# Side-chain changes in a minibinder against a Kribbella DUF2867 protein

Target, a DUF2867 domain-containing protein from Kribbella (possibly one domain of it): MRVLTYAEELGEALSTADEFDVKTTVGKADLREFTAGALSWSPLWMRALFAVRYVFAKALRLDTANVPITARPTPTGMDFTPGSKIGFFTVTRAEEDRYLLLEVVDNHLTGYLAMTAEPVADGNKLSLITMVKFHRKAGKGYYQVIKPFHHLIVTGMLHAGARATKP

Starting binder, 69 residues in three helices: DDDDYDDFFRRFRRVMRRHARRLFRLFRRSPGAYLLFLFIFREFYDAPGDPEAAADAFERFVERLLRLN

In silico complex, binder last:
Amino acid sequence: MRVLTYAEELGEALSTADEFDVKTTVGKADLREFTAGALSWSPLWMRALFAVRYVFAKALRLDTANVPITARPTPTGMDFTPGSKIGFFTVTRAEEDRYLLLEVVDNHLTGYLAMTAEPVADGNKLSLITMVKFHRKAGKGYYQVIKPFHHLIVTGMLHAGARATKP
Amino acid sequence: DDDDYDDFFRRFRRVMRRHARRLFRLFRRSPGAYLLFLFIFREFYDAPGDPEAAADAFERFVERLLRLN
């Protein structure tokens, strides 16, 4: 495994990951602009997604506890304090202008998404890091189904985030 | 049993392949929605009871989601 900037800061998420993916590019975005751009979503579209989910989740007797659907994340509006929420992610660790580690936990897997920024001559070296820890075989099977699709979408997220500047 | 999910995963793969280009276009416009979609996808996968009912519900969820676009 290639040595990553901030590997020690990612800690257990990286060292215990069963699946790992890094996408890297260079851009002018800082960490907050990169994160907001990579996670861009429409509040109305997210509301529609949640509403449709609620109907089917209720029919399947899934936990219908609220998924936090907030306004589109903005560079200044995100709270990087550990324990805070950004969308449905929980912030586990962060250092301003360096890295942000996000976490989603369920019965079958824990997913981590890390955004990192490292200053370089032409701007920032920006990385979007996916780490997955499986708790059950079902989580592993799930990931194998989505993996090719994940690769394509995460590359798009990387570039959208890297191109993000002050609007 | 975890090993009994093979038919469920085949169904999920088929649904994802059938709608891949439309889903890809949607998530390029809203990258954060991709991650929420994956989270919700797991809820259907992890649903108690009949895996076939969960797969049917997931397929209809995807179709409904794409029509709202």

The site is largely hydrophobic. Binder helix 2 runs through its middle, past target F88, F89 and M157, and forms salt bridges with target R53 and D106. Helix 1 follows the target's helical stretch from K137 to I153, while helix 3 covers target W45, L49, V52 and F56.

All structures and binding effects described here are computed, and would need confirming by experiment. Each mutant is made from the running best, initially the starting binder, and compared with it. Changed residues always belong to the binder, and the partners they touch belong to the target.

## Mutant 1

L23→V, Y34→I and A57→I are made together. Binder L23 touches target F149, A57 touches L60, and Y34 lies against F149, H150 and I153, hydrogen-bonding to H150. The combination is expected to hurt. The binder can no longer be placed reliably, perhaps because isoleucine supplies neither the ring nor the hydroxyl of Y34.

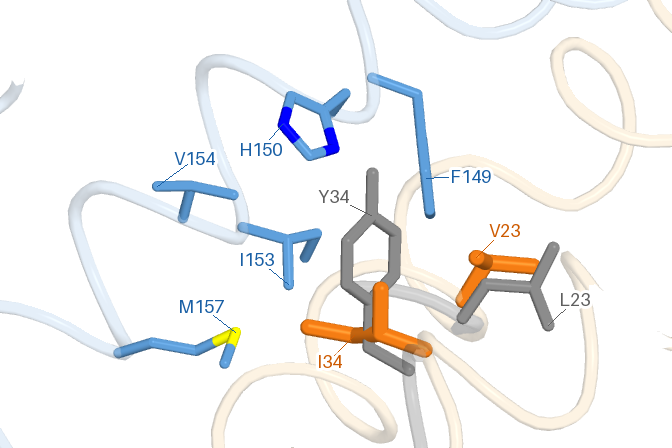
Y34→I and L23→V on the earlier pose near target F149, H150 and I153, with old side chains gray, new ones orange and target residues blue. Only one of the repeated predictions is pictured each time, with dashes for its possible hydrogen bonds; only those that persist from model to model count as bonds in the text.

## Mutant 2

F61→M and R64→W alter helix 3, where F61 sits among target L49, V52, R53 and F56, and R64 rests on V52. The modelled interaction gets weaker, and no clear binding mode emerges. Flexible methionine may fill this patch poorly, or tryptophan may crowd its edge.

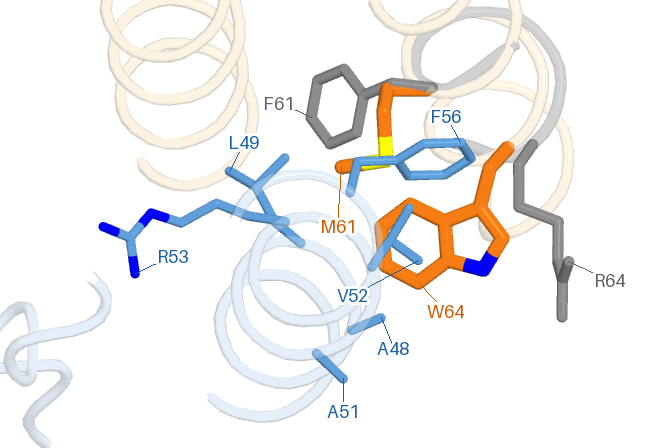
F61→M and R64→W laid onto the earlier pose beside target L49, V52, R53 and F56.

## Mutant 3

G32→A, Y34→D and F37→I fall in helix 2. Binder G32 shares a backbone hydrogen bond with target S40, Y34 contacts F149, H150 and I153, and F37 grazes L49. These changes are expected to hurt, and they leave the binder's position uncertain. Burying aspartate among nonpolar residues is a plausible cost.

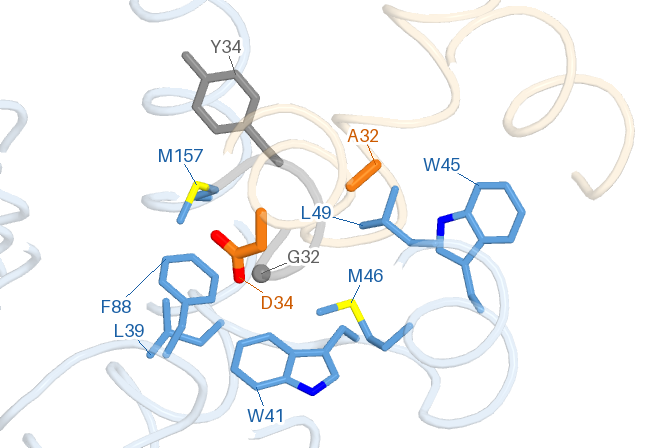
Y34→D and G32→A on the earlier pose, with target L39, W41, W45 and M157.

## Mutant 4

M16→V shortens a side chain resting on target F149, and F24→R replaces a ring lying on L152 and I153. The result is a weaker modelled interaction with no dependable pose. Both changes probably withdraw hydrophobic cover from this target helix.

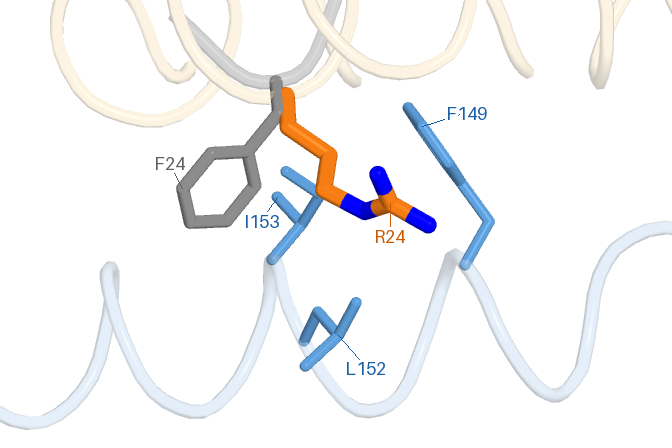
F24→R on the earlier pose beside target F149, L152 and I153.

## Mutant 5

This mutant combines S30→T, L35→F and F61→L. Binder S30 skims target S40 to S42 and W45, L35 meets F88, F89 and M157, and F61 contacts L49, V52, R53 and F56. The modelled interaction is essentially unchanged, so the starting binder stays. T30 touches target W45 and F35 reaches L39, F89, L113 and M157, while L61 keeps only V52 and F56. Gains and losses may cancel.

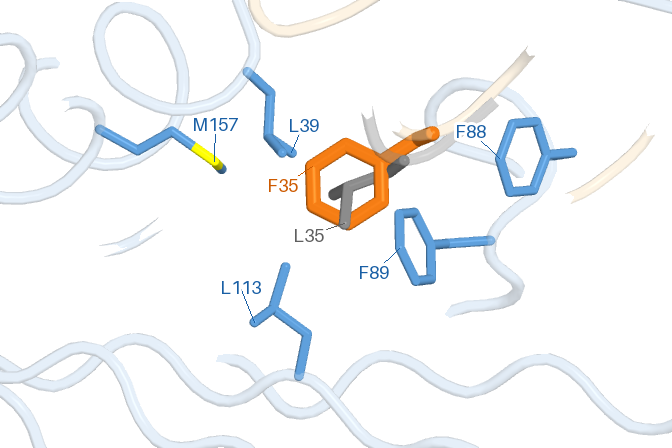
L35→F among target L39, F88, F89, L113 and M157.

## Mutant 6

The changes are D2→I, L26→I, R42→I and A54→N. Binder D2 touches target K137, L26 touches W45 and A54 grazes L60, while R42 lies on Y142 and forms a salt bridge with D106. Together they are expected to hurt. The complex is too uncertain to assign contacts, but isoleucine cannot pair with target D106, a likely penalty.

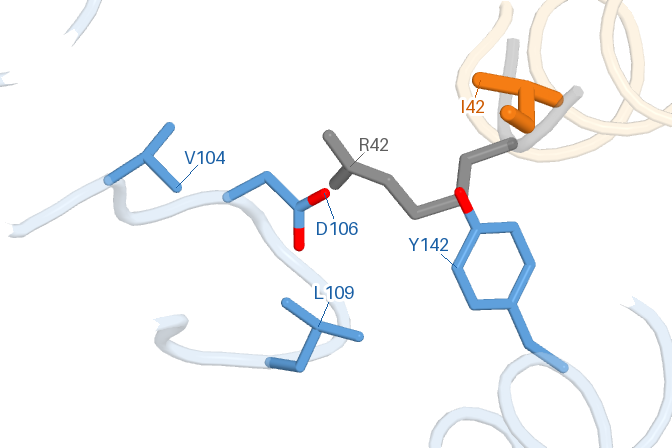
R42→I near target V104, D106, L109 and Y142.

## Mutant 7

F24→P, F37→I, A54→F and L65→K span all three helices. Binder F24 covers target L152 and I153, and L65 covers W45 and L49; F37 and A54 only brush L49 and L60, respectively. The modelled interaction weakens, with no settled placement. Proline may disrupt helix 1, and lysine probably suits its hydrophobic surroundings poorly.

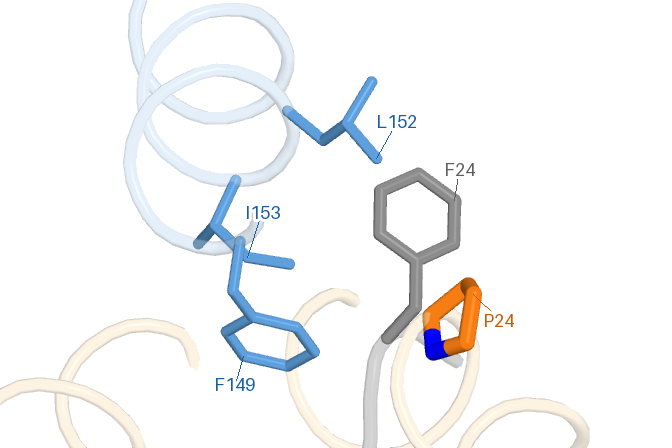
F24→P laid onto the earlier pose near target F149, L152 and I153.

## Mutant 8

S30→N alters the loop residue skimming target S40 to S42 and W45, and Y45→L replaces a ring on target A138 and Y142. The pair is expected to help, and the mutant becomes the running best. Binder N30 hydrogen-bonds to the backbone of target S42, while L45 fits against H108 and Y142. The amide's longer reach, the leucine's fit or both could be responsible.

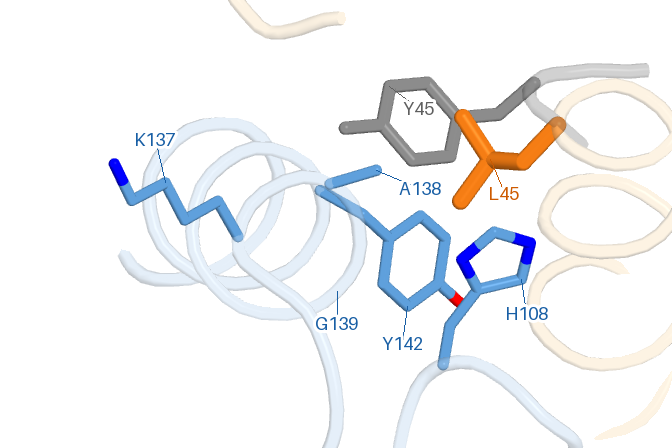
Y45→L beside target H108, A138 and Y142.

## Mutant 9

F9→I, L35→F, L38→A and F39→G redistribute bulk. Binder F9 contacts target A138, G141, Y142 and V145, and L35 contacts F88, F89 and M157. L38 touches target I146 and bonds through its backbone to Y142, while F39 covers F88 and V104. The modelled interaction gets much stronger, and all four changes are carried forward.

Binder F35 spans target L39, F89, L113 and M157, and I9 retains G141 and Y142. A38 makes only glancing contact and G39 none that persists, while binder F12 gains target Y142 and M16 gains V145. Smaller side chains may let the helices settle better around F35. Since L35→F also occurs in the neutral mutant 5, it cannot be credited alone.

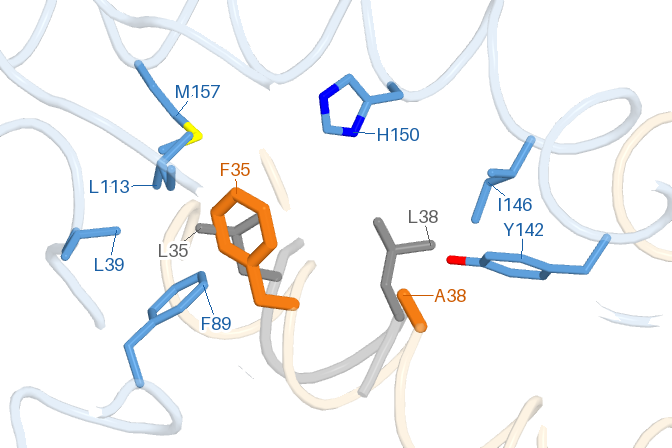
L35→F and L38→A with target L39, F89, L113, Y142, I146 and M157.

## Mutant 10

G32→P, F35→W and R42→E alter helix 2. Binder G32 bonds to the backbone of target S40, and F35 contacts L39, F89, L113 and M157. R42 pairs with target D106, hydrogen-bonds to Y142 and touches H108 and L109. This set is expected to hurt badly. E42 sits near target D106, probably repelling it. P32 touches W41 but lacks a backbone hydrogen to donate, and W35 reaches W41, F88 and H150 while losing L39.

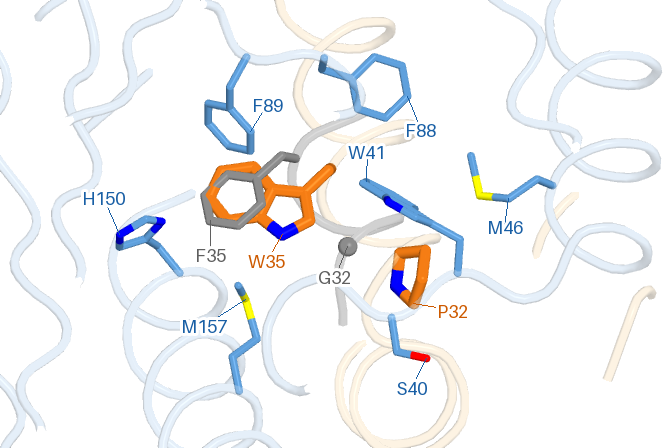
F35→W and G32→P near target S40, W41, F88, F89 and M157.

## Mutant 11

D2→W replaces a residue touching target K137, and R42→N replaces the partner of target D106 and Y142. The modelled interaction gets weaker. W2 still touches K137, and N42 hydrogen-bonds to D106 and contacts H108 but no longer reaches L109 or Y142. A short neutral amide seems a poor substitute for arginine's charge and length.

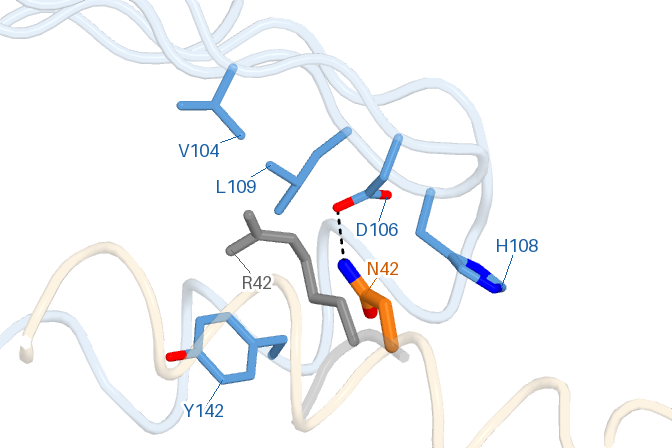
R42→N beside target D106, H108, L109 and Y142.

## Mutant 12

L45→G, F61→Q, L65→Q and L68→M come together. Binder L45 touches target H108, while F61, L65 and L68 jointly cover W45, A48, L49, V52, R53 and F56. A much weaker modelled interaction follows, without a trustworthy pose. The polar glutamines probably match this nonpolar surface poorly, and glycine may loosen helix 2.

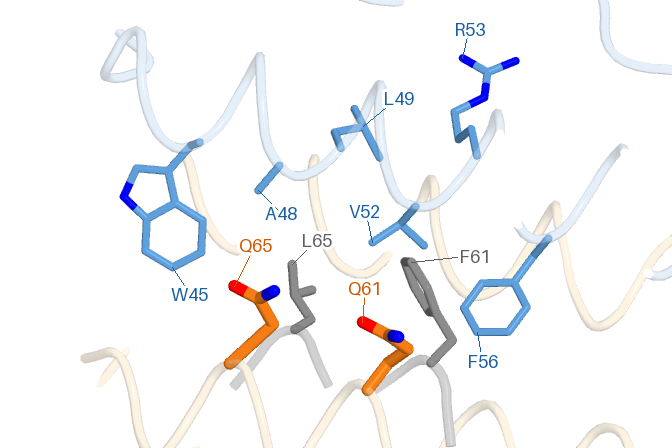
F61→Q and L65→Q with target W45, L49, V52 and F56.

## Mutant 13

Y5→E, L36→A and F41→I each reduce side-chain size. Binder Y5 rests on target A138, L36 on L49, F50 and F88, and F41 on Y142. The changes are expected to help, and all pass into the running best. E5 adds a salt bridge with target R136, A36 keeps F50 and F88, and I41 keeps Y142. The gain may reflect the new charge pair, similar packing with less crowding, or both.

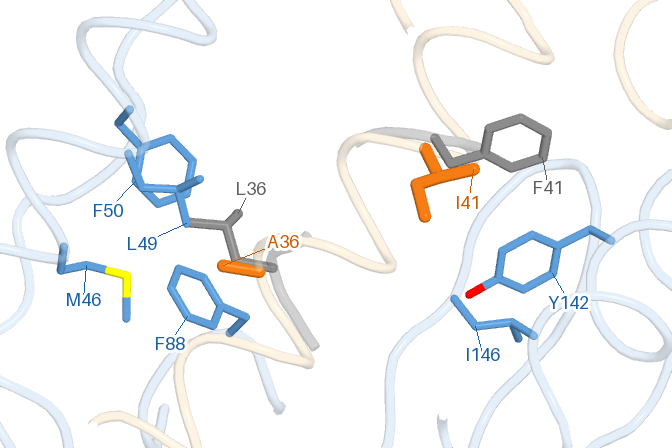
L36→A and F41→I near target L49, F50, F88 and Y142.

## Mutant 14

A36→I enlarges the residue facing target F50 and F88, and I40→E puts a charge at the position touching L49 and R53. The modelled interaction weakens sharply. I36 contacts target M46, L49 and F88, while E40 forms a salt bridge with R53 but leaves L49. Binder G32 also loses its bond to target S40, suggesting that added bulk or lost hydrophobic packing shifts helix 2.

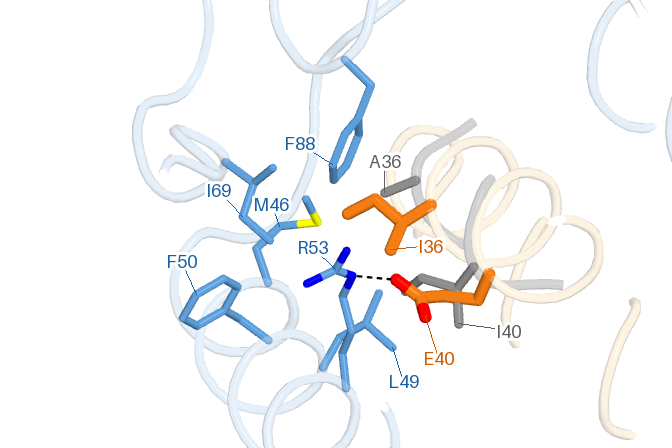
A36→I and I40→E among target M46, L49, F50, R53 and F88.

## Mutant 15

Here M16→K, A38→S and R42→Q are combined. Binder M16 lies on target V145 and F149, A38 grazes Y142, and R42 engages D106, H108, L109 and Y142. They are expected to hurt. K16 hydrogen-bonds to the backbone of target V145, S38 touches Y142, and Q42 bonds to D106 and the backbones of H108 and L109. These bonds apparently fail to offset the lost salt bridge and a charge placed on a nonpolar surface.

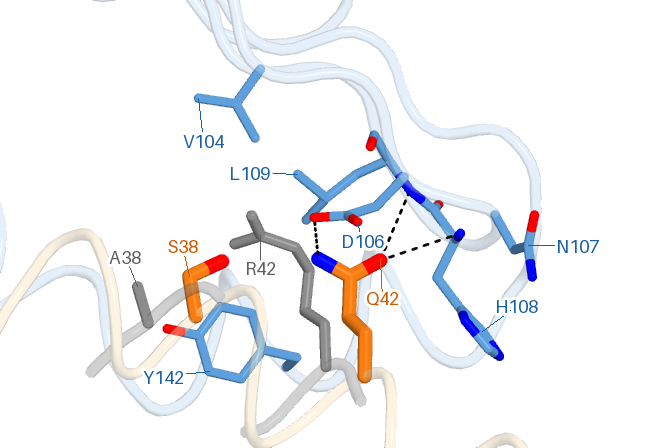
R42→Q and A38→S with target D106, H108, L109 and Y142.

## Mutant 16

E5→Y and R42→S replace the salt-bridge partners of target R136 and D106. With them come A20→R, at a position brushing target F149, and N69→S, at one without lasting contact. The modelled interaction becomes weaker. Y5 keeps only target A138, S42 hydrogen-bonds to D106, and R20 and S69 hardly reach the target. Losing both charge pairs is the likeliest cause.

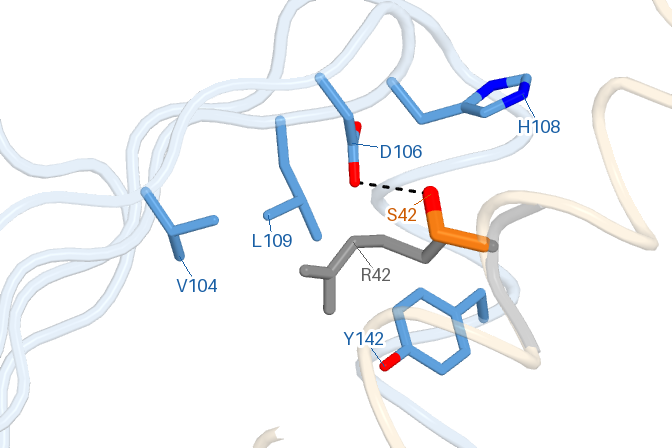
R42→S near target D106, H108 and Y142.

## Mutant 17

E5→K, R42→Y and L45→V affect the partners of target R136 and D106, and a leucine lying on H108 and A138. This combination is expected to hurt greatly. K5 makes no stable contact, possibly because target R136 repels it. Y42 contacts H108, L109 and Y142 and bonds to the G139 backbone, but leaves D106, while V45 moves to Y142. Again, new contacts appear not to replace the salt bridges.

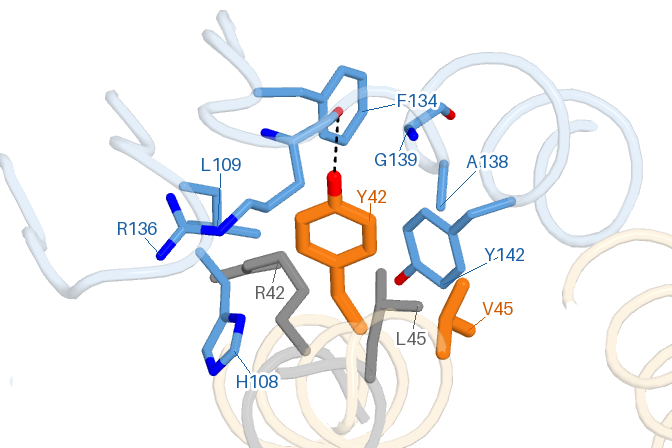
R42→Y and L45→V beside target H108, L109, G139 and Y142.

## Mutant 18

D2→G removes the salt-bridge partner of target K137, while I41→Y and L45→W enlarge the residues on Y142 and on H108 and A138, respectively. The modelled interaction gets far weaker. Both new rings contact target Y142 and V145, and Y41 bonds to the Y142 backbone. However, binder I9 and F12 lose Y142 and E5 loses its packing on A138, so the rings may displace helix 1.

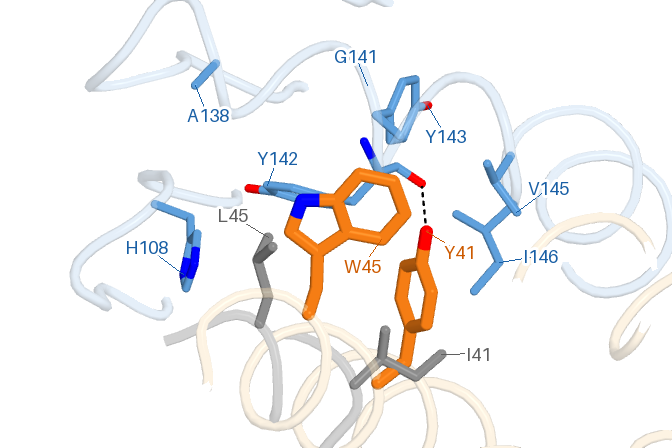
L45→W and I41→Y with target H108, G141, Y142, V145 and I146.

## Mutant 19

I41→V trims the residue on target Y142, and F61→A removes the ring among L49, V52, R53 and F56. The pair is expected to hurt severely, and no reliable arrangement of the complex is found. Alanine probably leaves this patch uncovered, although the valine may contribute too.

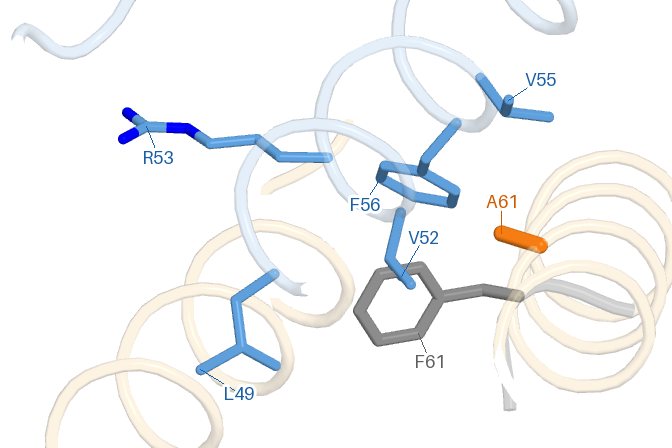
F61→A beside target L49, V52, R53 and F56.

## The best design and what the target favors

Mutant 13 is the best overall, with a modelled interaction much stronger than that of the start. It carries Y5→E, F9→I, S30→N, L35→F, L36→A, L38→A, F39→G, F41→I and Y45→L.

Final sequence: DDDDEDDFIRRFRRVMRRHARRLFRLFRRNPGAYFAFAGIIREFLDAPGDPEAAADAFERFVERLLRLN

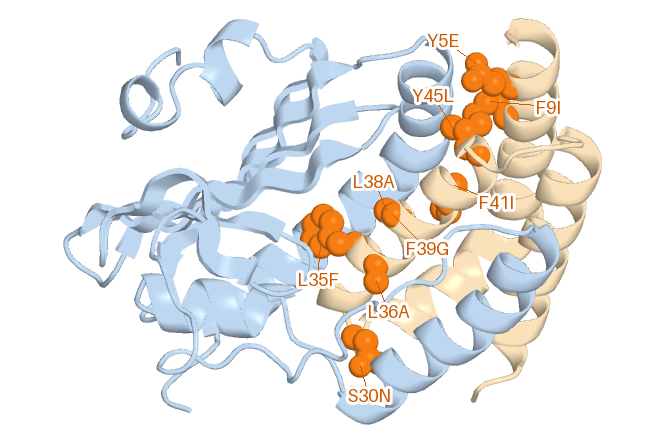
The final complex, with the target pale blue, the binder pale orange and side chains that differ from the start as orange spheres.

Because every mutant combines changes, preferences at single positions are inferences. The predictions favor a central helix with bulk in selected places: binder Y34 against target F149, H150 and I153, and F35 against L39, F89, L113 and M157. Around these they favor small residues at binder positions 36, 38 and 39, and medium aliphatic ones at 40, 41 and 45. The flanks are best kept hydrophobic, with binder M16 and F24 along target V145 to I153, and F61 and L65 along W45 to F56. Leucine appears tolerable at 61, whereas mutants carrying methionine, glutamine or alanine there are all predicted to bind less well.

Among polar contacts, the most consistent preference is binder R42 opposite target D106, since every mutant replacing it has a weaker modelled interaction. The predictions also favor acidic residues at binder positions 2 and 5, facing target K137 and R136, and N30 and G32 bonding to the backbone of target S42 and S40. They disfavor charges on the hydrophobic patches, like charges facing each other, new helical prolines and large rings at binder positions 41 and 45.